Mutating a helical minibinder against glycine cleavage system H protein

The starting design is a 93-residue minibinder: DFLDYYYRLVRRYRRRNPRFHRLLASHVIAVDAYRNAIRQFRRELEELAREGSREARVEYRRIRRKLILSIRRFEKNVELLEEFMYDNRHILQ

Its target is glycine cleavage system H protein from Actinomycetes: MIPEELRYTDEHAWVATKTDVLVRVGVTEYAQQQYGEVAAVRLPEVGDRVEVGAAVGEVDADDTADLYAPVSGEVVAVNDAVAEQADLLNSDPYGEGWLYEVEVDDPDALEALLDADAYQSITAA

Predicted complex (target, then binder):
Amino acid sequence: MIPEELRYTDEHAWVATKTDVLVRVGVTEYAQQQYGEVAAVRLPEVGDRVEVGAAVGEVDADDTADLYAPVSGEVVAVNDAVAEQADLLNSDPYGEGWLYEVEVDDPDALEALLDADAYQSITAA
Amino acid sequence: DFLDYYYRLVRRYRRRNPRFHRLLASHVIAVDAYRNAIRQFRRELEELAREGSREARVEYRRIRRKLILSIRRFEKNVELLEEFMYDNRHILQ
Repeated sequence: MIPEELRYTDEHAWVATKTDVLVRVGVTEYAQQQYGEVAAVRLPEVGDRVEVGAAVGEVDADDTADLYAPVSGEVVAVNDAVAEQADLLNSDPYGEGWLYEVEVDDPDALEALLDADAYQSITAA
Repeated sequence: DFLDYYYRLVRRYRRRNPRFHRLLASHVIAVDAYRNAIRQFRRELEELAREGSREARVEYRRIRRKLILSIRRFEKNVELLEEFMYDNRHILQ
């Protein structure tokens, strides 16, 4: 499933626009399937600066995988529920399995993200 | 194929400069993904035009709108890749 309203990265992050400058970030269903059963998630903290392309967290499943920031900005919220119960990411990656929210430095940075059709073309390959 | 050059650079910098590698790969993959979406939508439009049914004409208009958007995003992402390469030209020395 690839929701039409989201934007995506080639590292399998999804990005939901909440306002012009506020975005929510998670991992795609495709990523969750590639990880396998996720046992733990390490998230950034509120107040942290994140830089596009930098590792900002980790997923522990069959192996450990880095989470790369899809945009640059300041972390303004984290999903404590998924940090306490990683099953939310396994069962609902686009909903309750969201990871963190960022106040984006430059809203034009969203133009570098993939739409659903473009993301489908990289996962179908 | 102009993307072959960029994919070689992506591979070349994987160990030398992992952040540059990931950022370059993201731009190259975005351009390639929209190029592939354009090719797929053009094929679908050709099939729908041959079919000619009422349902095919409705679907044709929907896919044509997706094609137009993919072309705009392809062009934008080529601009972003070129800007990225200019901004990081010192790494290529």

The binder's second helix runs from target V52 and G53, past D10, to A118 and S121. Its third helix faces target A112 and the acidic E4, E111, D115 and D117. All structures and binding effects here are computed, not measured.

Each variant is made from, and compared with, the best design so far, initially the starting design. Mutations always refer to the binder.

What does R73Y do to an arginine that forms a salt bridge with target D115 but lies near the positive target R7?

Result: A large predicted loss. The variant cannot be placed reliably on the target, perhaps because a rigid aromatic ring fits poorly here.

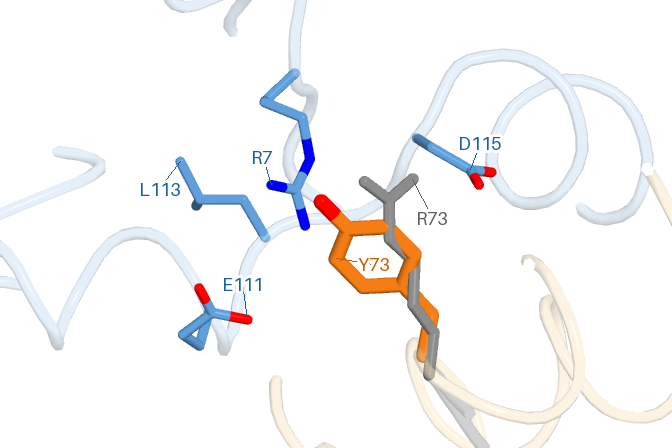
R73Y overlaid on the earlier pose near target R7 and D115, with the old side chain gray, the new one orange and target residues blue. Here and below, any dashes link polar atoms that lie close in one sampled model; the text goes by what most predictions agree on, which may be fewer bonds.

How do R19Y, L23M and R73V fare together? R19 pairs with target E51 and hydrogen-bonds to the target V52 backbone, L23 rests against V52, and R73 pairs with target D115.

Result: The variant scores below the starting design. Y19 keeps the backbone bond and meets target G53, and M23 still touches V52, but V73 makes no lasting contact. Losing both salt bridges may contribute, although binder K76 gains one with target E111.

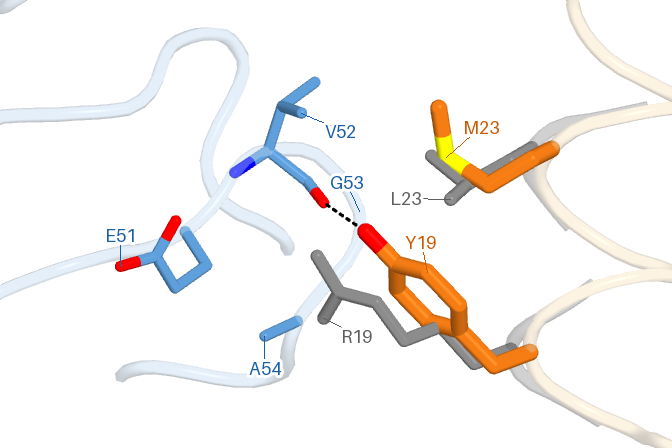
R19Y and L23M beside target E51, V52 and G53.

What follows from L80Q, where a third-helix leucine lies against target E111 and A112?

Result: A predicted loss. Glutamine only grazes those residues, and binder L23 and K76 lose their packing as well. The site probably prefers a nonpolar side chain.

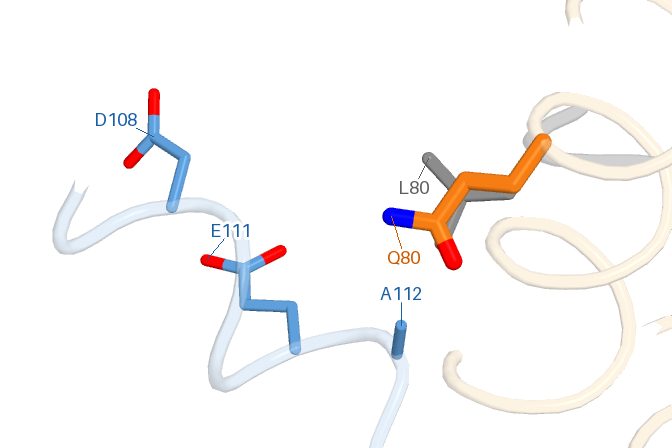
L80Q beside target E111 and A112.

What about R22M? This second-helix arginine hydrogen-bonds to the target G53 backbone and leans on target Y68.

Result: It scores far below the starting design, with no dependable placement. Methionine cannot donate that hydrogen bond, which may be the reason.

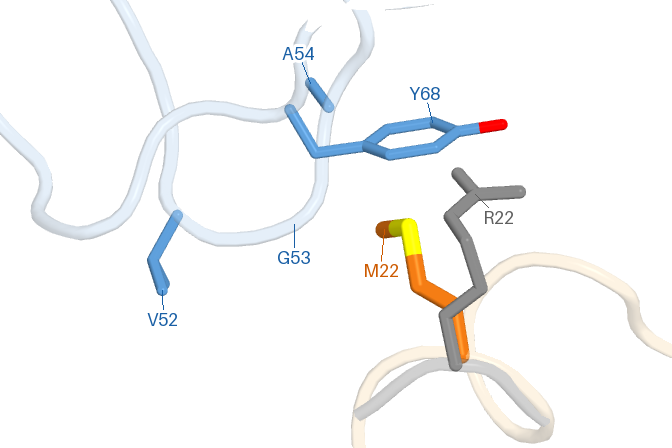
R22M overlaid on the earlier pose near target G53 and Y68.

How does the second helix respond to S26R, I29F and F41Y? S26 hydrogen-bonds to target D10, I29 touches target D10 and I122, and F41 rests on target D117.

Result: The predicted loss is large. R26 reaches target T9, V52, A69 and P70, and Y41 hydrogen-bonds to D117. However, F29 loses I122, and binder A33 loses its backbone bond to target S121. Poorer seating there may outweigh the new contacts, though no single mutation can be blamed.

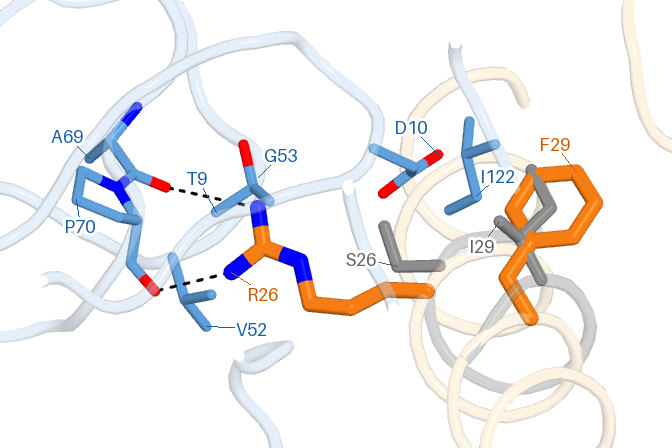
S26R and I29F among target T9, D10, P70 and I122.

What if S26D, I29E and R73Y are combined, changing the serine and isoleucine at target D10 and the arginine at target D115?

Result: This variant scores far below the starting design, and its position is uncertain. New acids beside D10 plausibly repel it, but R73Y already gives a large predicted loss alone.

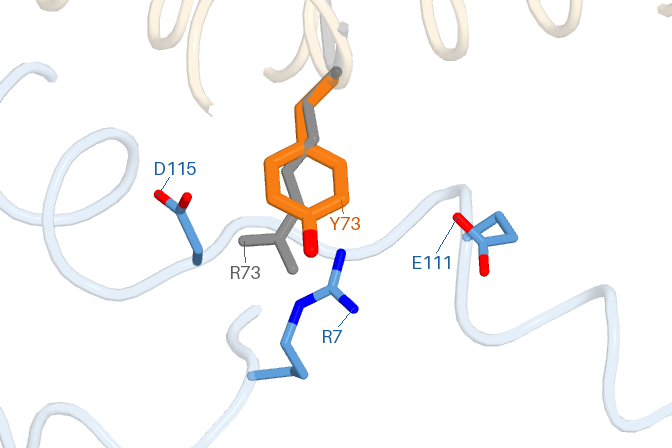
R73Y overlaid on the earlier pose near target R7, E111 and D115.

What does A33Q do where alanine sits against target A118 and makes a backbone hydrogen bond with target S121?

Result: A large predicted loss. The binder shifts, Q33 meets target L6, W14 and Y94 instead, and binder R19, R22 and S26 lose contacts. The original site seems too tight for glutamine.

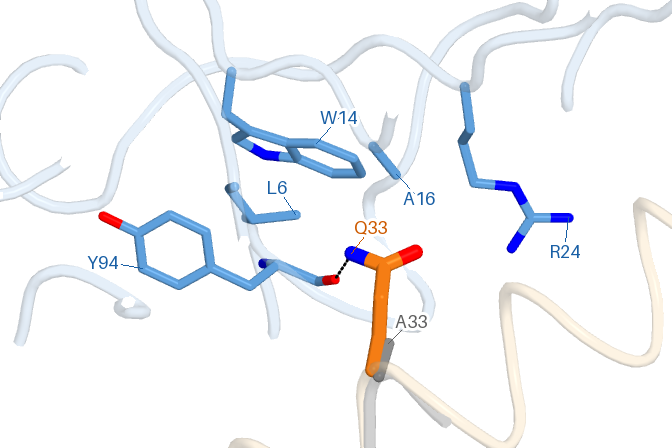
A33Q near target L6, W14 and Y94, with the old binder overlaid on the new pose.

How do R22K, K66L and L69M fare? R22 holds target G53 and Y68, K66 forms salt bridges with target E4 and D117, and L69 brushes target D115.

Result: Together they score far below the starting design, without a trustworthy pose. Removing the charge between two target acids could be costly, as could shortening residue 22, but the effects cannot be separated.

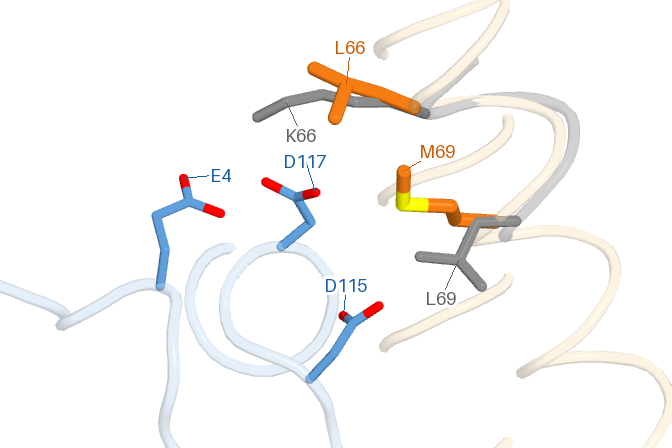
K66L and L69M overlaid on the earlier pose near target E4, D115 and D117.

What happens with R73M, at the arginine that pairs with target D115 close to target R7?

Result: A predicted gain, and R73M is carried forward. M73 only skims target E111 and D115, while binder K76 gains a salt bridge with E111. Binder Y34 loses its bond to target L113, and binder L80 its contact with E111. A flexible, neutral chain may relieve repulsion from R7 while fitting more easily than tyrosine.

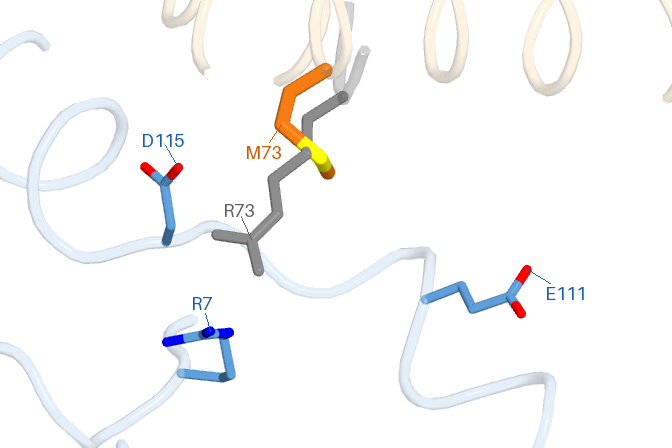
R73M beside target R7, E111 and D115.

What does L80D do, now that this leucine rests on target A112?

Result: It scores far below the best design so far and has no reliable placement. As with glutamine, nonpolar contact is probably lost, and the acid may also repel target E111.

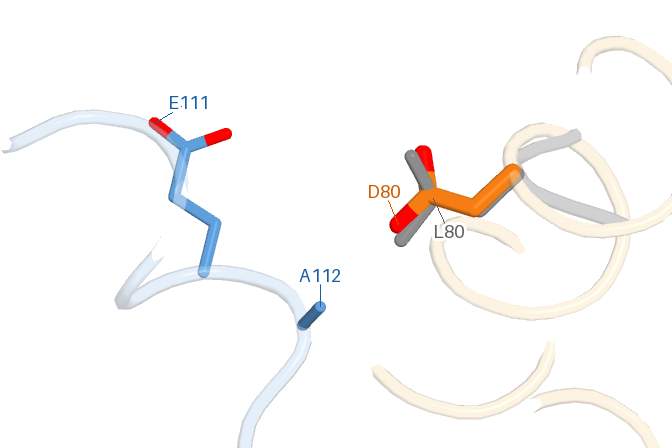
L80D overlaid on the earlier pose near target E111 and A112.

What comes of S26K, Y34W and N77M? S26 bonds to target D10, and N77 grazes target A112. Y34 nestles against target L114, D115 and A118 and hydrogen-bonds to the D115 backbone.

Result: A large predicted loss, with the pose unresolved. Tryptophan may be too bulky for the tyrosine's site, though the other mutations could contribute.

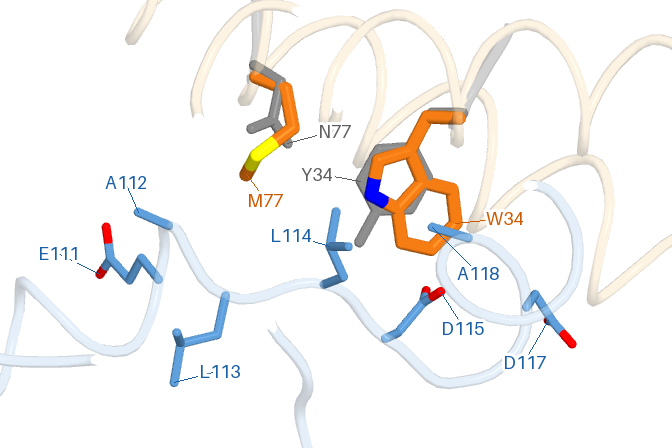
Y34W and N77M overlaid on the earlier pose near target A112, L114, D115 and A118.

How about N36E, K66R and N77H? N36 and N77 lightly touch target S121 and A112, respectively, while K66 bridges target E4 and D117.

Result: The variant scores far below the best design so far. The binder moves, R66 pairs with target D115 close to target R7, and neither E36 nor H77 holds a contact. Keeping a positive charge at 66 apparently does not secure the original bridges in this combination.

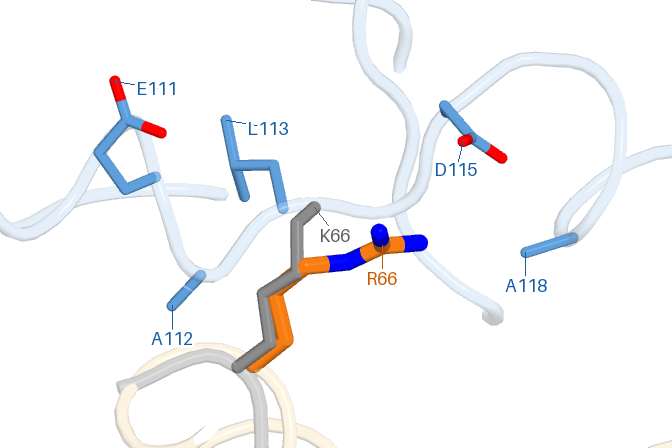
K66R near target D115 and A118, with the old binder overlaid on the new pose.

What does Y34R alone do to the tyrosine's site against target L114, D115 and A118?

Result: The predicted loss is large, and no clear pose emerges. Despite the nearby acids, this site probably suits a ring better than a positive charge.

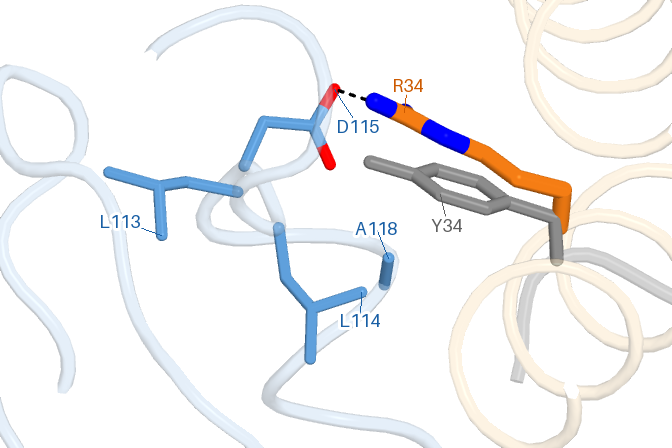
Y34R beside target L114, D115 and A118.

And A33R, at an alanine that now touches target I122 as well as A118 and S121?

Result: It scores far below the best design so far, with an uncertain placement. Like A33Q, it suggests little room for a long side chain.

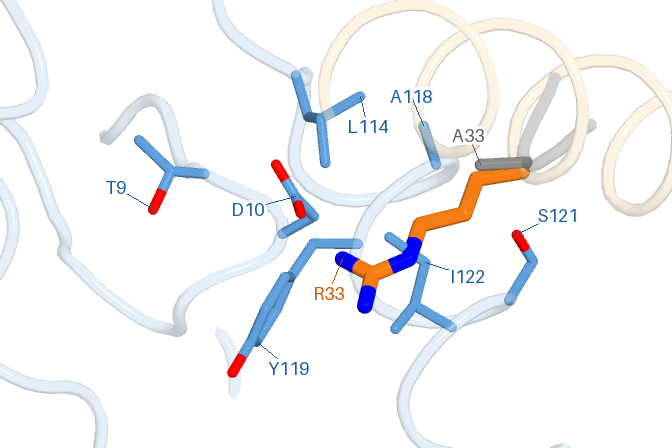
A33R overlaid on the earlier pose near target A118, S121 and I122.

How do R19K, Y34F and N77H fare? R19 and Y34 bond to the target backbone at V52 and D115, respectively, and N77 brushes target A112.

Result: A large predicted loss, without a dependable pose. Phenylalanine keeps the ring but lacks the hydroxyl, so that hydrogen bond may matter, although this variant does not isolate it.

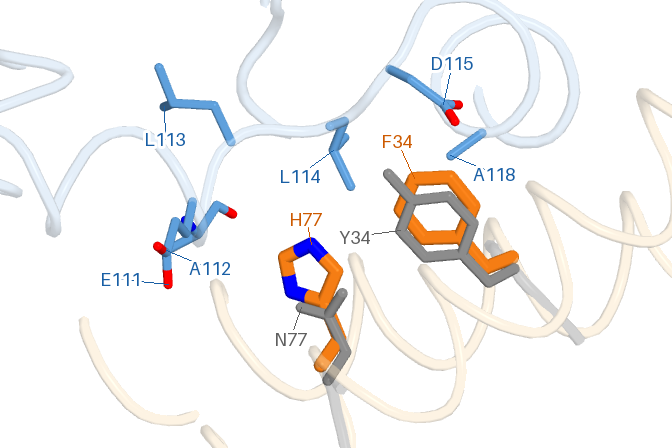
Y34F and N77H overlaid on the earlier pose near target A112 and D115.

What does R22F do where arginine now lies against, and hydrogen-bonds to, both target G53 and Y68?

Result: The variant scores far below the best design so far and cannot be positioned with confidence. As with methionine, nonpolar bulk seems a poor substitute for arginine's hydrogen bonds.

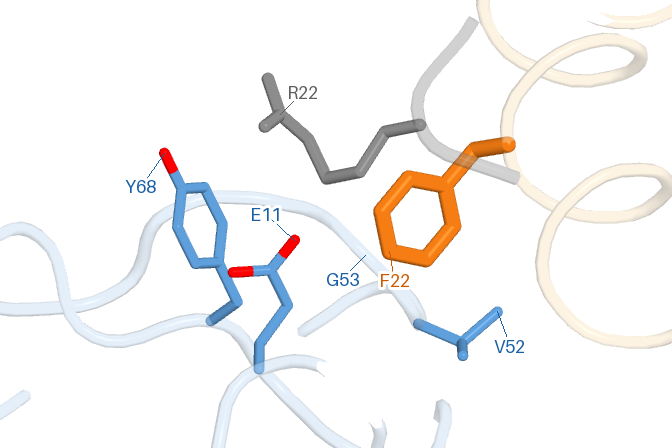
R22F beside target G53 and Y68.

What follows from A33K, Y34S and L80Y? A33 and Y34 both touch target A118 and its neighbours, and L80 rests on target A112.

Result: A large predicted loss, with no settled pose. Crowding at 33 and losing the ring at 34 would fit the earlier single mutations, while the effect of L80Y is unknown.

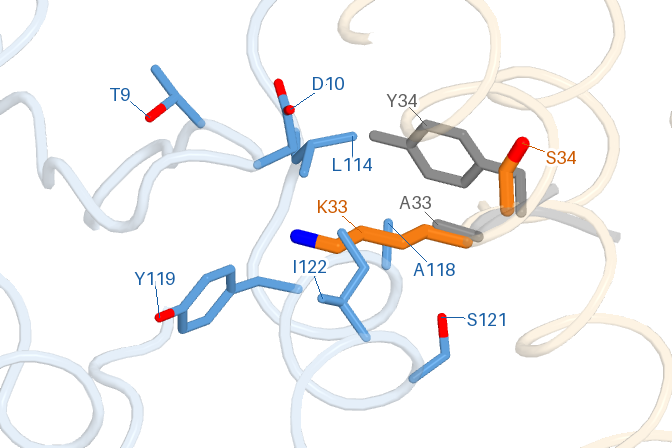
A33K and Y34S overlaid on the earlier pose near target L114, A118 and I122.

What happens with R19L, S26R and R61E? R19 bonds to the target V52 backbone, S26 bonds to target D10, and R61, on the third helix, has no lasting target contact.

Result: The variant scores above the best design so far, and all three mutations are kept. L19 rests on target G53, while E61 holds no contact. R26 forms salt bridges with target D10 and E11, lies against target T9, and hydrogen-bonds to the target backbone at A69 and P70. That network plausibly helps, but S26R is never tested alone, and with I29F and F41Y it is part of a large predicted loss.

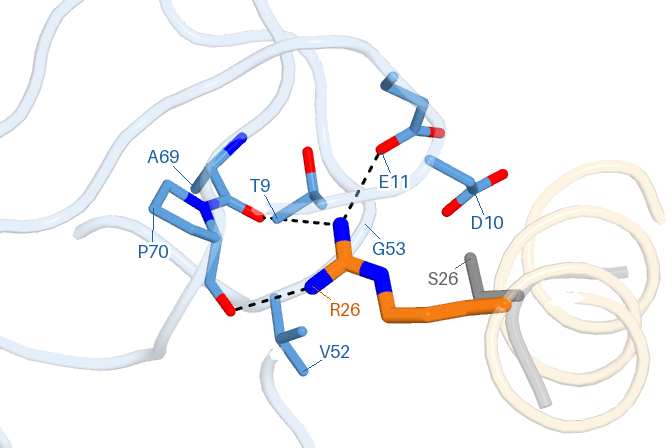
S26R among target T9, D10, E11, A69 and P70.

The best design overall carries R19L, S26R, R61E and R73M and scores above the start, with a confidently predicted interface: DFLDYYYRLVRRYRRRNPLFHRLLARHVIAVDAYRNAIRQFRRELEELAREGSREARVEYERIRRKLILSIRMFEKNVELLEEFMYDNRHILQ

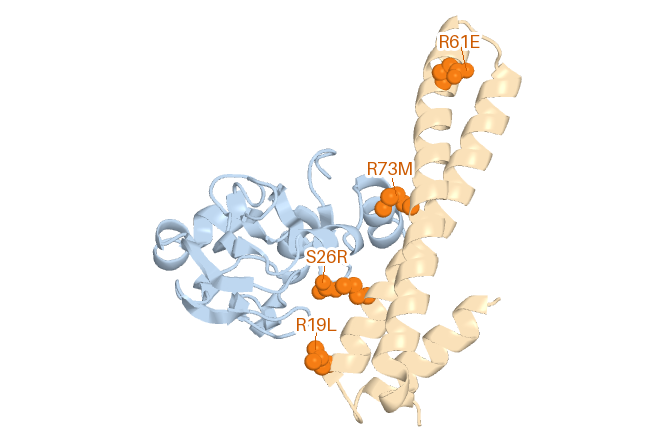
The final complex, with the target pale blue, the binder pale orange and side chains that differ from the start as orange spheres.

For this target, the predictions favor a second helix with arginine at 22 to bond to target G53, a small alanine at 33 against target A118, and tyrosine at 34 to reach the target D115 backbone. Arginine at 26 appears to suit target D10 and E11 when binder I29 and F41 are retained, and leucines at 19 and 23 cover target G53 and V52. On the third helix, they favor lysines at 66 and 76 facing target acids, a flexible, neutral methionine at 73 near target R7, and leucine at 80 against target A112. They argue against nonpolar replacements at 22, long side chains at 33, replacing the tyrosine at 34, tyrosine at 73, and polar or acidic residues at 80.